# Mutating a minibinder against a SIMPL domain-containing protein

The target is a SIMPL domain-containing protein from Halobacteria.

Target sequence (possibly a single domain): MTQPTITTDATARRDAPPDRAVIAVTAIGEGDSAAVARESARDRAATVRESLAEDARSPDRIDTVELRVEDAAQAFDPDTDAPYRAVERLRIECHPEAASEVVVRATDAGATVRNVSFDLREDERRRLQDEALAGAMERAREKAERVAASEGLAVGGVLDVSTTDDDAGMSSIVDDALAGNGGDDLGPTPVVASETVEVVYELVDPDDG

Starting binder sequence: SRISIRLLRLPDGRYRLLVFKDGQYVPTPESERTFTKEQVKKIILRVFQVLSEEYEVTLYKEDGNYYLELER

Backbone model:
Amino acid sequence: MTQPTITTDATARRDAPPDRAVIAVTAIGEGDSAAVARESARDRAATVRESLAEDARSPDRIDTVELRVEDAAQAFDPDTDAPYRAVERLRIECHPEAASEVVVRATDAGATVRNVSFDLREDERRRLQDEALAGAMERAREKAERVAASEGLAVGGVLDVSTTDDDAGMSSIVDDALAGNGGDDLGPTPVVASETVEVVYELVDPDDG
Amino acid sequence: SRISIRLLRLPDGRYRLLVFKDGQYVPTPESERTFTKEQVKKIILRVFQVLSEEYEVTLYKEDGNYYLELER
Repeated sequence: MTQPTITTDATARRDAPPDRAVIAVTAIGEGDSAAVARESARDRAATVRESLAEDARSPDRIDTVELRVEDAAQAFDPDTDAPYRAVERLRIECHPEAASEVVVRATDAGATVRNVSFDLREDERRRLQDEALAGAMERAREKAERVAASEGLAVGGVLDVSTTDDDAGMSSIVDDALAGNGGDDLGPTPVVASETVEVVYELVDPDDG
Repeated sequence: SRISIRLLRLPDGRYRLLVFKDGQYVPTPESERTFTKEQVKKIILRVFQVLSEEYEVTLYKEDGNYYLELER
């Protein structure tokens, strides 16, 4: 015997301000040997660390996460000595309000900035995601209840739940950054958790004859 | 594709912003303005915030100029 069902979907979002910025920086050194290149990269990374330590809002953490040597030219031409280059990758954690200064200080110290991200600690991100999911489920049930009532039925048990992530994009960054109306609004962007659910509910008779 | 945003330092310490796409200059209204270093810091951070999902964004400095290279 087939039970009537309803499928609804709903999306909920929750946001929170970020509690840290994570900045990926590379310091590059070159030399006639792997050892010289490595020393040069390490010296450049030391300059970055020293520059950042001079500020009252110094980073919470600066970790070396990789140091490697590569053939800088990728040229194996027998007529030339290919220079070696070394790359030291730094992971810098700082308060979100310090991010722009850290980025520029690292760059002024001769390093390359590869990434800037704003995030939440793992337990806070999980909490935000859980709140968004609970909100999405609540909204899906409310939709099902409204539809069921219009047919003289009630919502029963959950038969199936499917979840998906949301994406969004915009592009006019230079205009927005440079326009007086949007420039000062560009502080750290809130971290958003968005959850979409599709729920299949059982429909039941509220009063059966 | 490849975009280069160049923040070129002027003698008065302000900056001009030029955009190149695949090596070719792209005129923008911003190219006719100059910016303070504080404005440059804001522009740099905004580029990372918005474009890092679509592009690999890198920032370096050479001869007093800032270069934002965007590649995908």

All structures and binding effects here are computed, and only experiments could confirm them.

## Mutant 1

The first parent is the starting binder. Its Lys41 forms a salt bridge with target Glu101 and rests on Val104, while its Leu59 meets target Thr107 and Val113, sharing a backbone hydrogen bond with the latter. If we introduce p.Lys41Tyr/p.Leu59Trp, what happens to predicted binding?

Result: Predicted binding decreases sharply, and no reliable complex emerges. Either bulky ring may crowd the interface. The parent is kept.

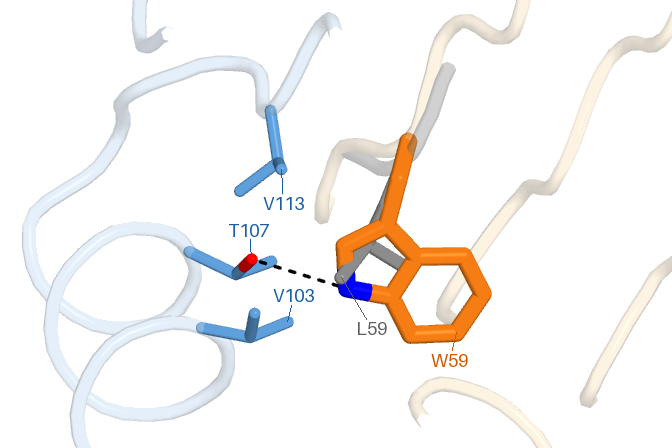
The binder mutation p.Leu59Trp, with the old side chain gray, the new one orange, and target Val103, Thr107 and Val113 blue. Throughout, dashed lines are the polar contacts of just the one model drawn; a bond that most other predictions lack is treated as absent in the text.

## Mutant 2

Consider p.Glu30Val/p.Ile44Leu. Binder loop residue Glu30 lies against target Val174, near the like-charged Asp175, and binder helix residue Ile44 grazes target Val103. Does the pair raise, lower or preserve modelled binding?

Result: Lowers it greatly in the model, leaving the binder's placement uncertain. Removing a charge repulsion might have helped, so the contacts do not explain the loss.

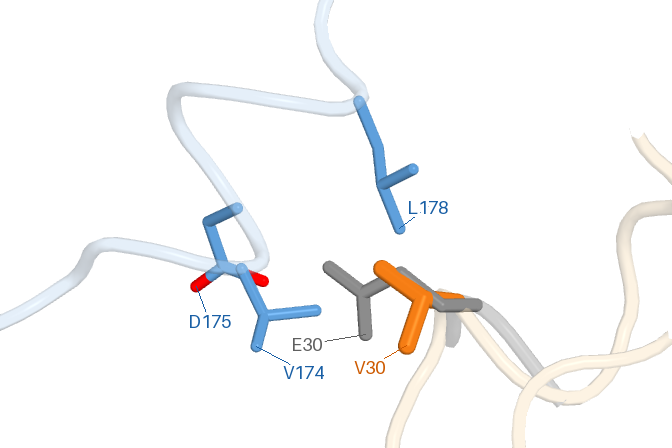
The p.Glu30Val site, overlaid on the parent's pose, with target Val174, Asp175 and Leu178.

## Mutant 3

Binder helix residue Arg46 contacts target Ile173 and Ala177. Binder strand residue Tyr66 covers target Val104 and Thr107 and hydrogen-bonds to Asp108. Is predicted binding lower or higher after p.Arg46Glu/p.Tyr66Glu?

Result: Much lower, by prediction, with no dependable bound structure. Glutamate at position 66 would lose the ring's packing and could repel target Asp108, though the other mutation may also contribute.

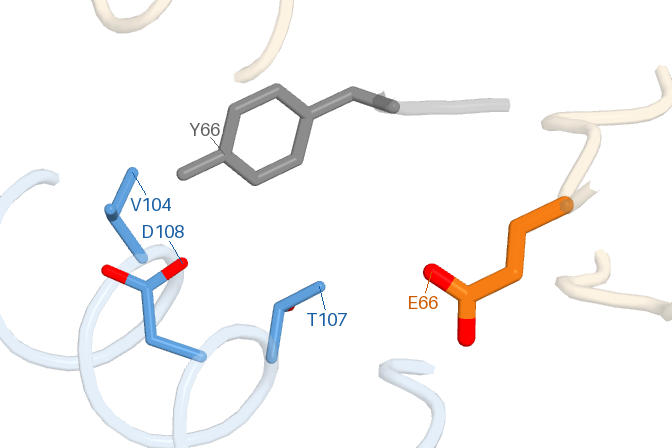
The p.Tyr66Glu site, overlaid on the parent's pose, with target Val104, Thr107 and Asp108.

## Mutant 4

Ile5, in the binder's first strand, has no lasting target contact. Lys61, in its third, touches target Thr107 and forms a salt bridge with Asp108. If we introduce p.Ile5Gly/p.Lys61Arg, what happens to computed binding?

Result: Computed binding decreases. Binder Arg61 keeps the same contacts, so the interface offers no clear explanation. Glycine, generally poor in strands, may destabilize the binder's own sheet.

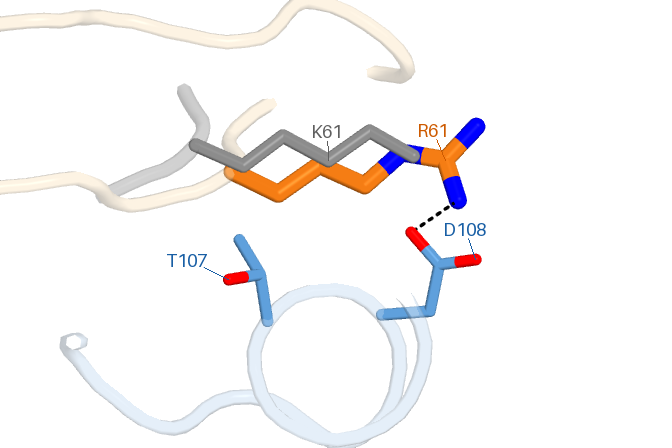
The p.Lys61Arg site with target Thr107 and Asp108.

## Mutant 5

Consider p.Gln49Arg/p.Lys61Phe. Binder helix residue Gln49 leans on target Phe118, and binder Lys61 pairs with target Asp108. Does this raise, lower or preserve predicted binding?

Result: Lowers it, in the prediction, and the binder cannot be placed reliably. Phenylalanine cannot form the salt bridge, and arginine may be too polar beside target Phe118. Either could be responsible.

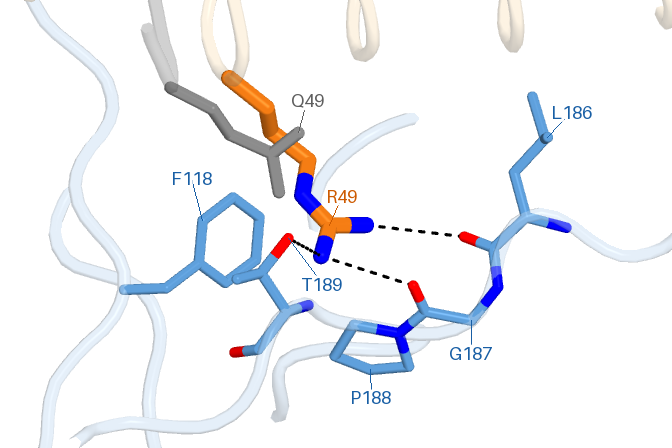
The p.Gln49Arg site with target Phe118, Leu186 and Thr189.

## Mutant 6

Binder Glu30 sits by target Val174 and Asp175, whereas binder helix residue Glu53 makes no consistent contact. Is modelled binding lower or higher after p.Glu30Val/p.Glu53Gln?

Result: Lower in the model, with no trustworthy arrangement of the two chains. Both mutants carrying binder Val30 lose ground, which casts suspicion on it, but neither tests it alone.

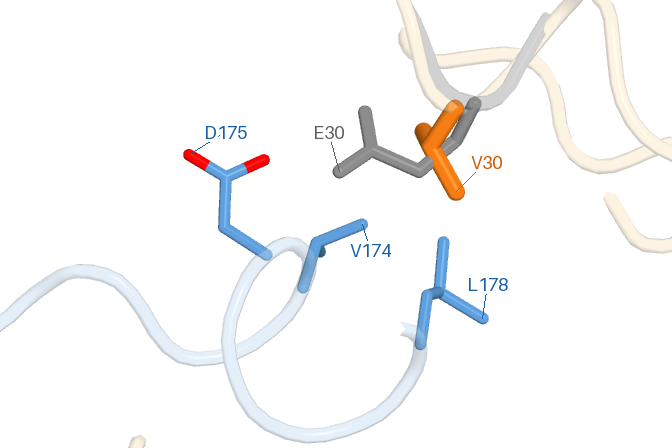
The p.Glu30Val site, superposed on the parent's pose, beside target Val174, Asp175 and Leu178.

## Mutant 7

Binder Gln49 contacts target Phe118, and binder strand residue Tyr60 brushes target Thr107, Ala111 and Thr112. If we introduce p.Gln49Ala/p.Tyr60Arg, what happens to predicted binding?

Result: Predicted binding decreases. Binder Ala49 only skims target Phe118 and Thr189, and binder Arg60 hardly reaches target Thr107. Alanine may be too short to cover the aromatic ring, although losing the tyrosine could also matter.

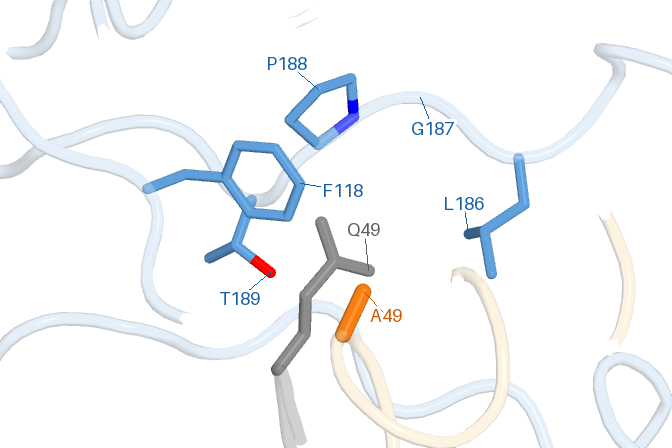
The p.Gln49Ala site with target Phe118, Leu186 and Thr189.

## Mutant 8

Consider p.Glu56Tyr/p.Tyr60Asn, both in the binder's third strand. Glu56 forms a salt bridge with target Arg114, and binder Tyr60 makes only glancing contacts. Does this raise, lower or preserve computed binding?

Result: Lowers it, as computed. Binder Tyr56 lies against target Arg114 and hydrogen-bonds to it, while binder Asn60 hydrogen-bonds to target Thr112. These neutral bonds may not repay the lost charge pair.

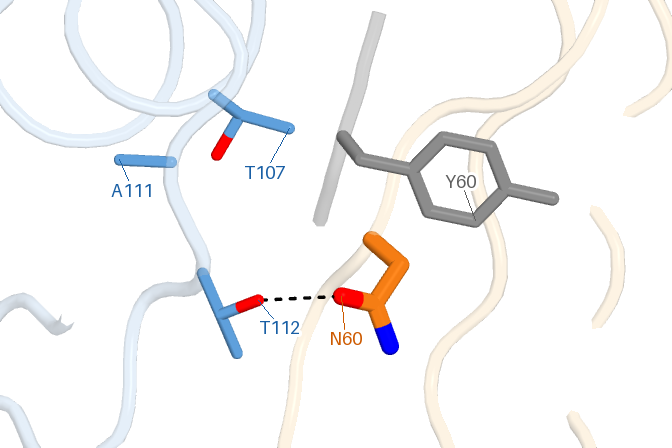
The p.Tyr60Asn site with target Thr107, Ala111 and Thr112.

## Mutant 9

Binder loop residue Arg33 just reaches target Leu178. Binder Leu59 nestles against target Thr107 and Val113, where the two backbones pair. Is predicted binding lower or higher after p.Arg33Val/p.Leu59Gly?

Result: Far lower, by prediction, with no convincing complex. Glycine is the likelier cause, since it removes the hydrophobic side chain and could loosen the strand that pairs with the target.

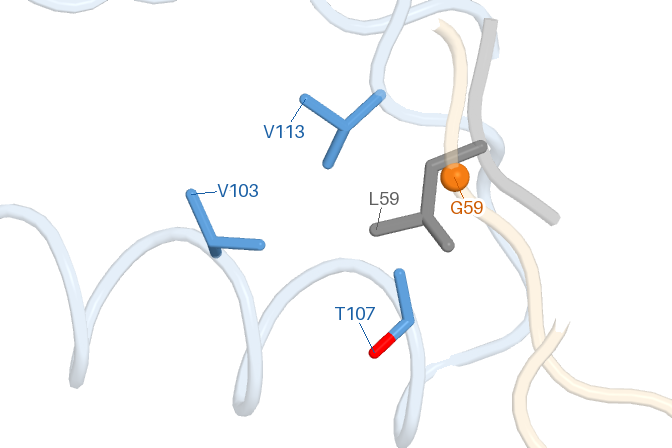
The p.Leu59Gly site with target Val103, Thr107 and Val113.

## Mutant 10

On the binder's helix, Lys37 forms a salt bridge with target Asp108, and Leu45 fits against target Ala99, Ser100 and Phe118. If we introduce p.Lys37Thr/p.Leu45Tyr, what happens to modelled binding?

Result: Modelled binding drops steeply, and the bound position becomes uncertain. Threonine gives up the charge pair, and tyrosine may overfill leucine's space. The starting binder is still the parent.

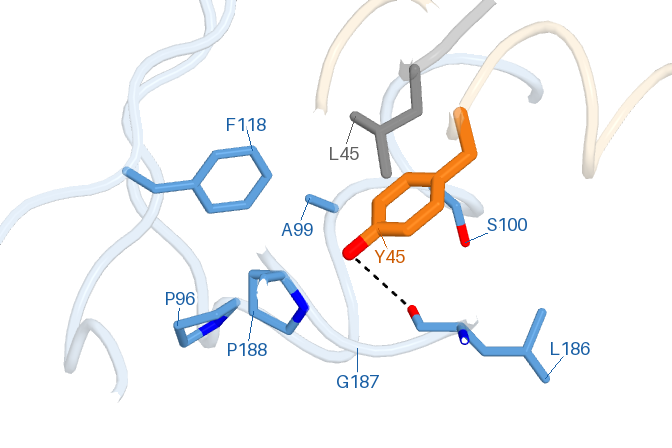
The p.Leu45Tyr site with target Ala99, Ser100, Phe118 and their neighbours.

## Mutant 11

Consider p.Thr36Ser/p.Gln49Met. Binder loop residue Thr36 has no persistent target contact, while binder Gln49 rests on target Phe118. Does this raise, lower or preserve predicted binding?

Result: Raises it, in the prediction, and both mutations enter the new parent. Binder Ser36 still lacks a steady contact, and binder Met49 lies against target Phe118. Flexible, nonpolar methionine plausibly suits that ring better than polar glutamine, charged arginine or short alanine, though serine may share the credit.

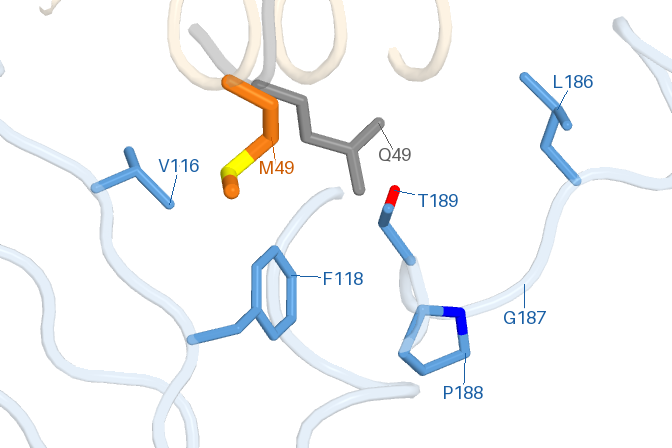
The p.Gln49Met site with target Val116, Phe118 and Thr189.

## Mutant 12

Binder Lys41 pairs with target Glu101 and touches Val104. Binder Tyr66 lies across target Val104 and Thr107 and hydrogen-bonds to Asp108. Is computed binding lower or higher after p.Lys41Arg/p.Tyr66Phe?

Result: Much lower, as computed, with no reliable placement. Both changes look conservative, but phenylalanine lacks the hydrogen-bonding hydroxyl, and arginine's larger head may fit poorly.

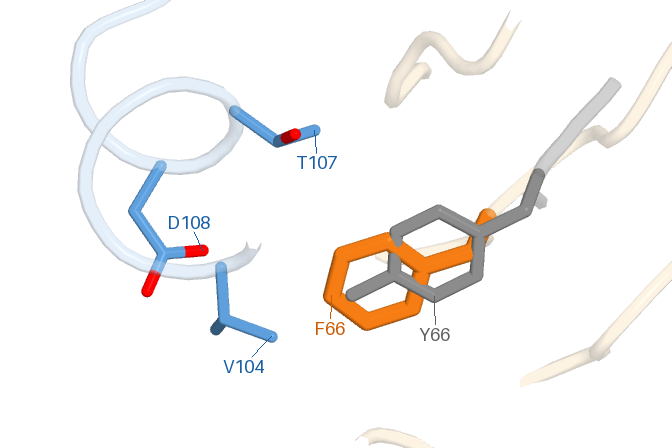
The p.Tyr66Phe site with target Val104, Thr107 and Asp108.

## Mutant 13

In this parent, binder Arg46 has no stable target contact, while binder Leu59 still meets target Thr107 and Val113. If we introduce p.Arg46Ser/p.Leu59Ile, what happens to predicted binding?

Result: Predicted binding decreases. Binder Ile59 retains the packing and backbone bond, binder Ser46 grazes target Leu186, and binder Thr58 gains contact with target Thr112. These contacts do not explain the decline; serine may weaken the helix.

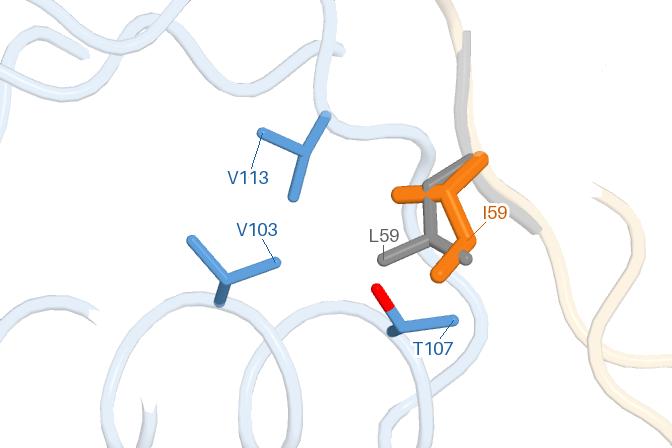
The p.Leu59Ile site, with the parent overlaid on the new pose, beside target Val103, Thr107 and Val113.

## Mutant 14

Consider p.Lys41Ala/p.Glu53Pro, both in the binder's helix. Lys41 forms a salt bridge with target Glu101 and touches Val104, while binder Glu53 has no regular target partner. Does this raise, lower or preserve modelled binding?

Result: Raises it in the model, and this mutant becomes the parent. Binder Ala41 sits against target Ser100 and Val104, and binder Pro53 makes no lasting contact. Binder Leu17 now reaches target Leu178, and binder Val50 and Leu51 reach target Ala177. Alanine may let the helix settle closer than lysine, arginine or tyrosine allow, outweighing the salt bridge. Proline may also reshape the helix's end, and the two effects cannot be separated.

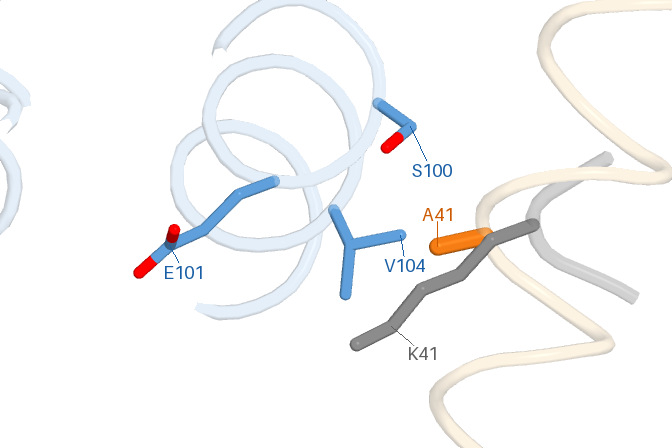
The p.Lys41Ala site with target Ser100, Glu101 and Val104.

## Mutant 15

Binder helix residue Phe48 covers target strand residues Val113, Asn115 and Val116, and binder Glu56 pairs with target Arg114. Is predicted binding lower or higher after p.Phe48Leu/p.Glu56Ala?

Result: Far lower, by prediction. Binder Leu48 trades target Asn115 for Val103, and binder Ala56 loses the salt bridge. Binder Val50 and Leu51 also leave target Ala177. New hydrogen bonds from binder Ser52 and Thr58 to target Asn115 and Arg114, respectively, apparently cannot replace the ring and the charge.

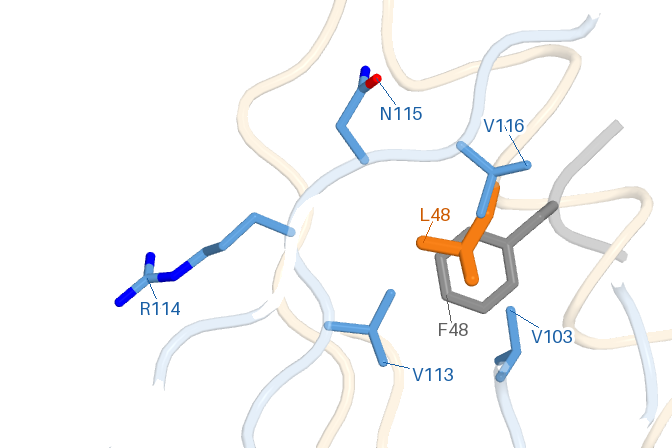
The p.Phe48Leu site with target Val103 and Val113 through Val116.

## Mutant 16

Binder Arg33 now brushes target Asn181, and binder helix residue Leu51 contacts target Ile173 and Ala177. If we introduce p.Arg33Asn/p.Leu51Ile, what happens to computed binding?

Result: Computed binding stays about the same, so the parent is kept. Neither new residue holds a target contact, and binder Leu17 and Val50 lose target Leu178 and Ala177. Binder Thr58 swaps packing for a hydrogen bond with target Arg114, and binder Lys61 gains target Thr107. Those gains may compensate, or the lost contacts may matter little.

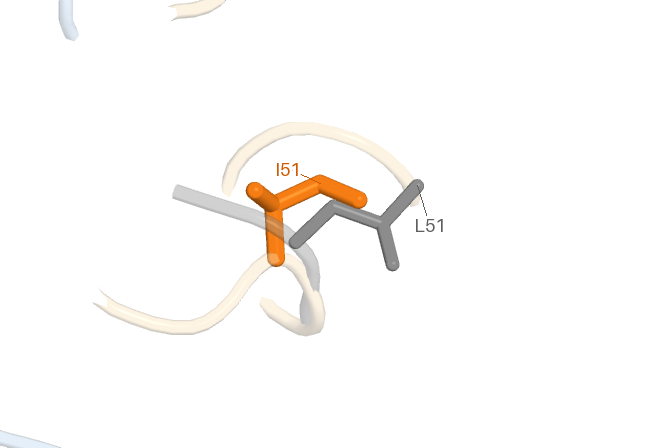
The p.Leu51Ile site, with the parent overlaid on the new pose and no target residue near enough to draw.

## Mutant 17

Consider p.Leu45Tyr/p.Phe48His. Binder Leu45 sits among target Ala99, Ser100, Val116 and Phe118, and binder Phe48 lies over target Val113, Asn115 and Val116. Does this raise, lower or preserve predicted binding?

Result: Lowers it greatly, in the prediction, and no dependable complex forms. Both mutations bring polar groups to a largely hydrophobic patch, which probably disrupts packing. Both mutants with binder Tyr45 fare badly, though neither isolates it.

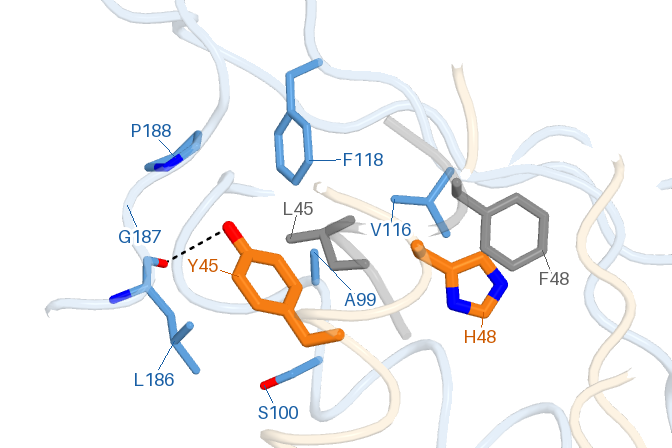
The p.Leu45Tyr/p.Phe48His sites with target Ala99, Ser100, Val116 and Phe118.

## What does this target want from a binder?

The best design is mutant 14, which carries p.Thr36Ser/p.Lys41Ala/p.Gln49Met/p.Glu53Pro. It is predicted to bind far better than the start, with a confidently modelled interface.

Final sequence: SRISIRLLRLPDGRYRLLVFKDGQYVPTPESERTFSKEQVAKIILRVFMVLSPEYEVTLYKEDGNYYLELER

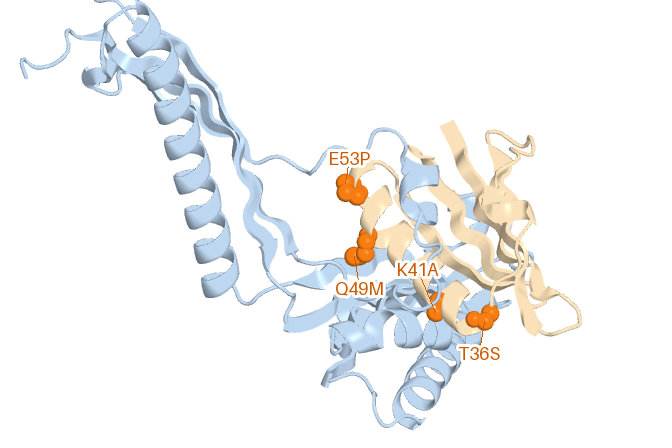
The final complex, with the target pale blue, the binder pale orange and side chains that differ from the start as orange spheres.

The predictions favor a nonpolar face on the binder's helix. Leu45, aromatic Phe48 and flexible Met49 together cover target Val113, Val116 and Phe118, while the binder's small Ala41 fits against target Ser100 and Val104.

On the binder's sheet, they favor leucine at 59, with its backbone bond to target Val113, and an acidic residue at 56 facing target Arg114. Target Asp108 is served by positive charges at binder positions 37 and 61 and by binder Tyr66, whose ring also covers target Val104 and Thr107. Binder Ile3, Leu17, Val50 and Leu51 add hydrophobic contact with the target helix spanning Ile173 to Leu178, although some of this appears dispensable.

The predictions argue against glycine in the binder's strands, bulky replacements at 41, 45 or 59, polar groups on the helix's nonpolar face, and losing the partners of target Arg114 and Asp108. Because every mutation was tested in a pair, each preference remains an inference.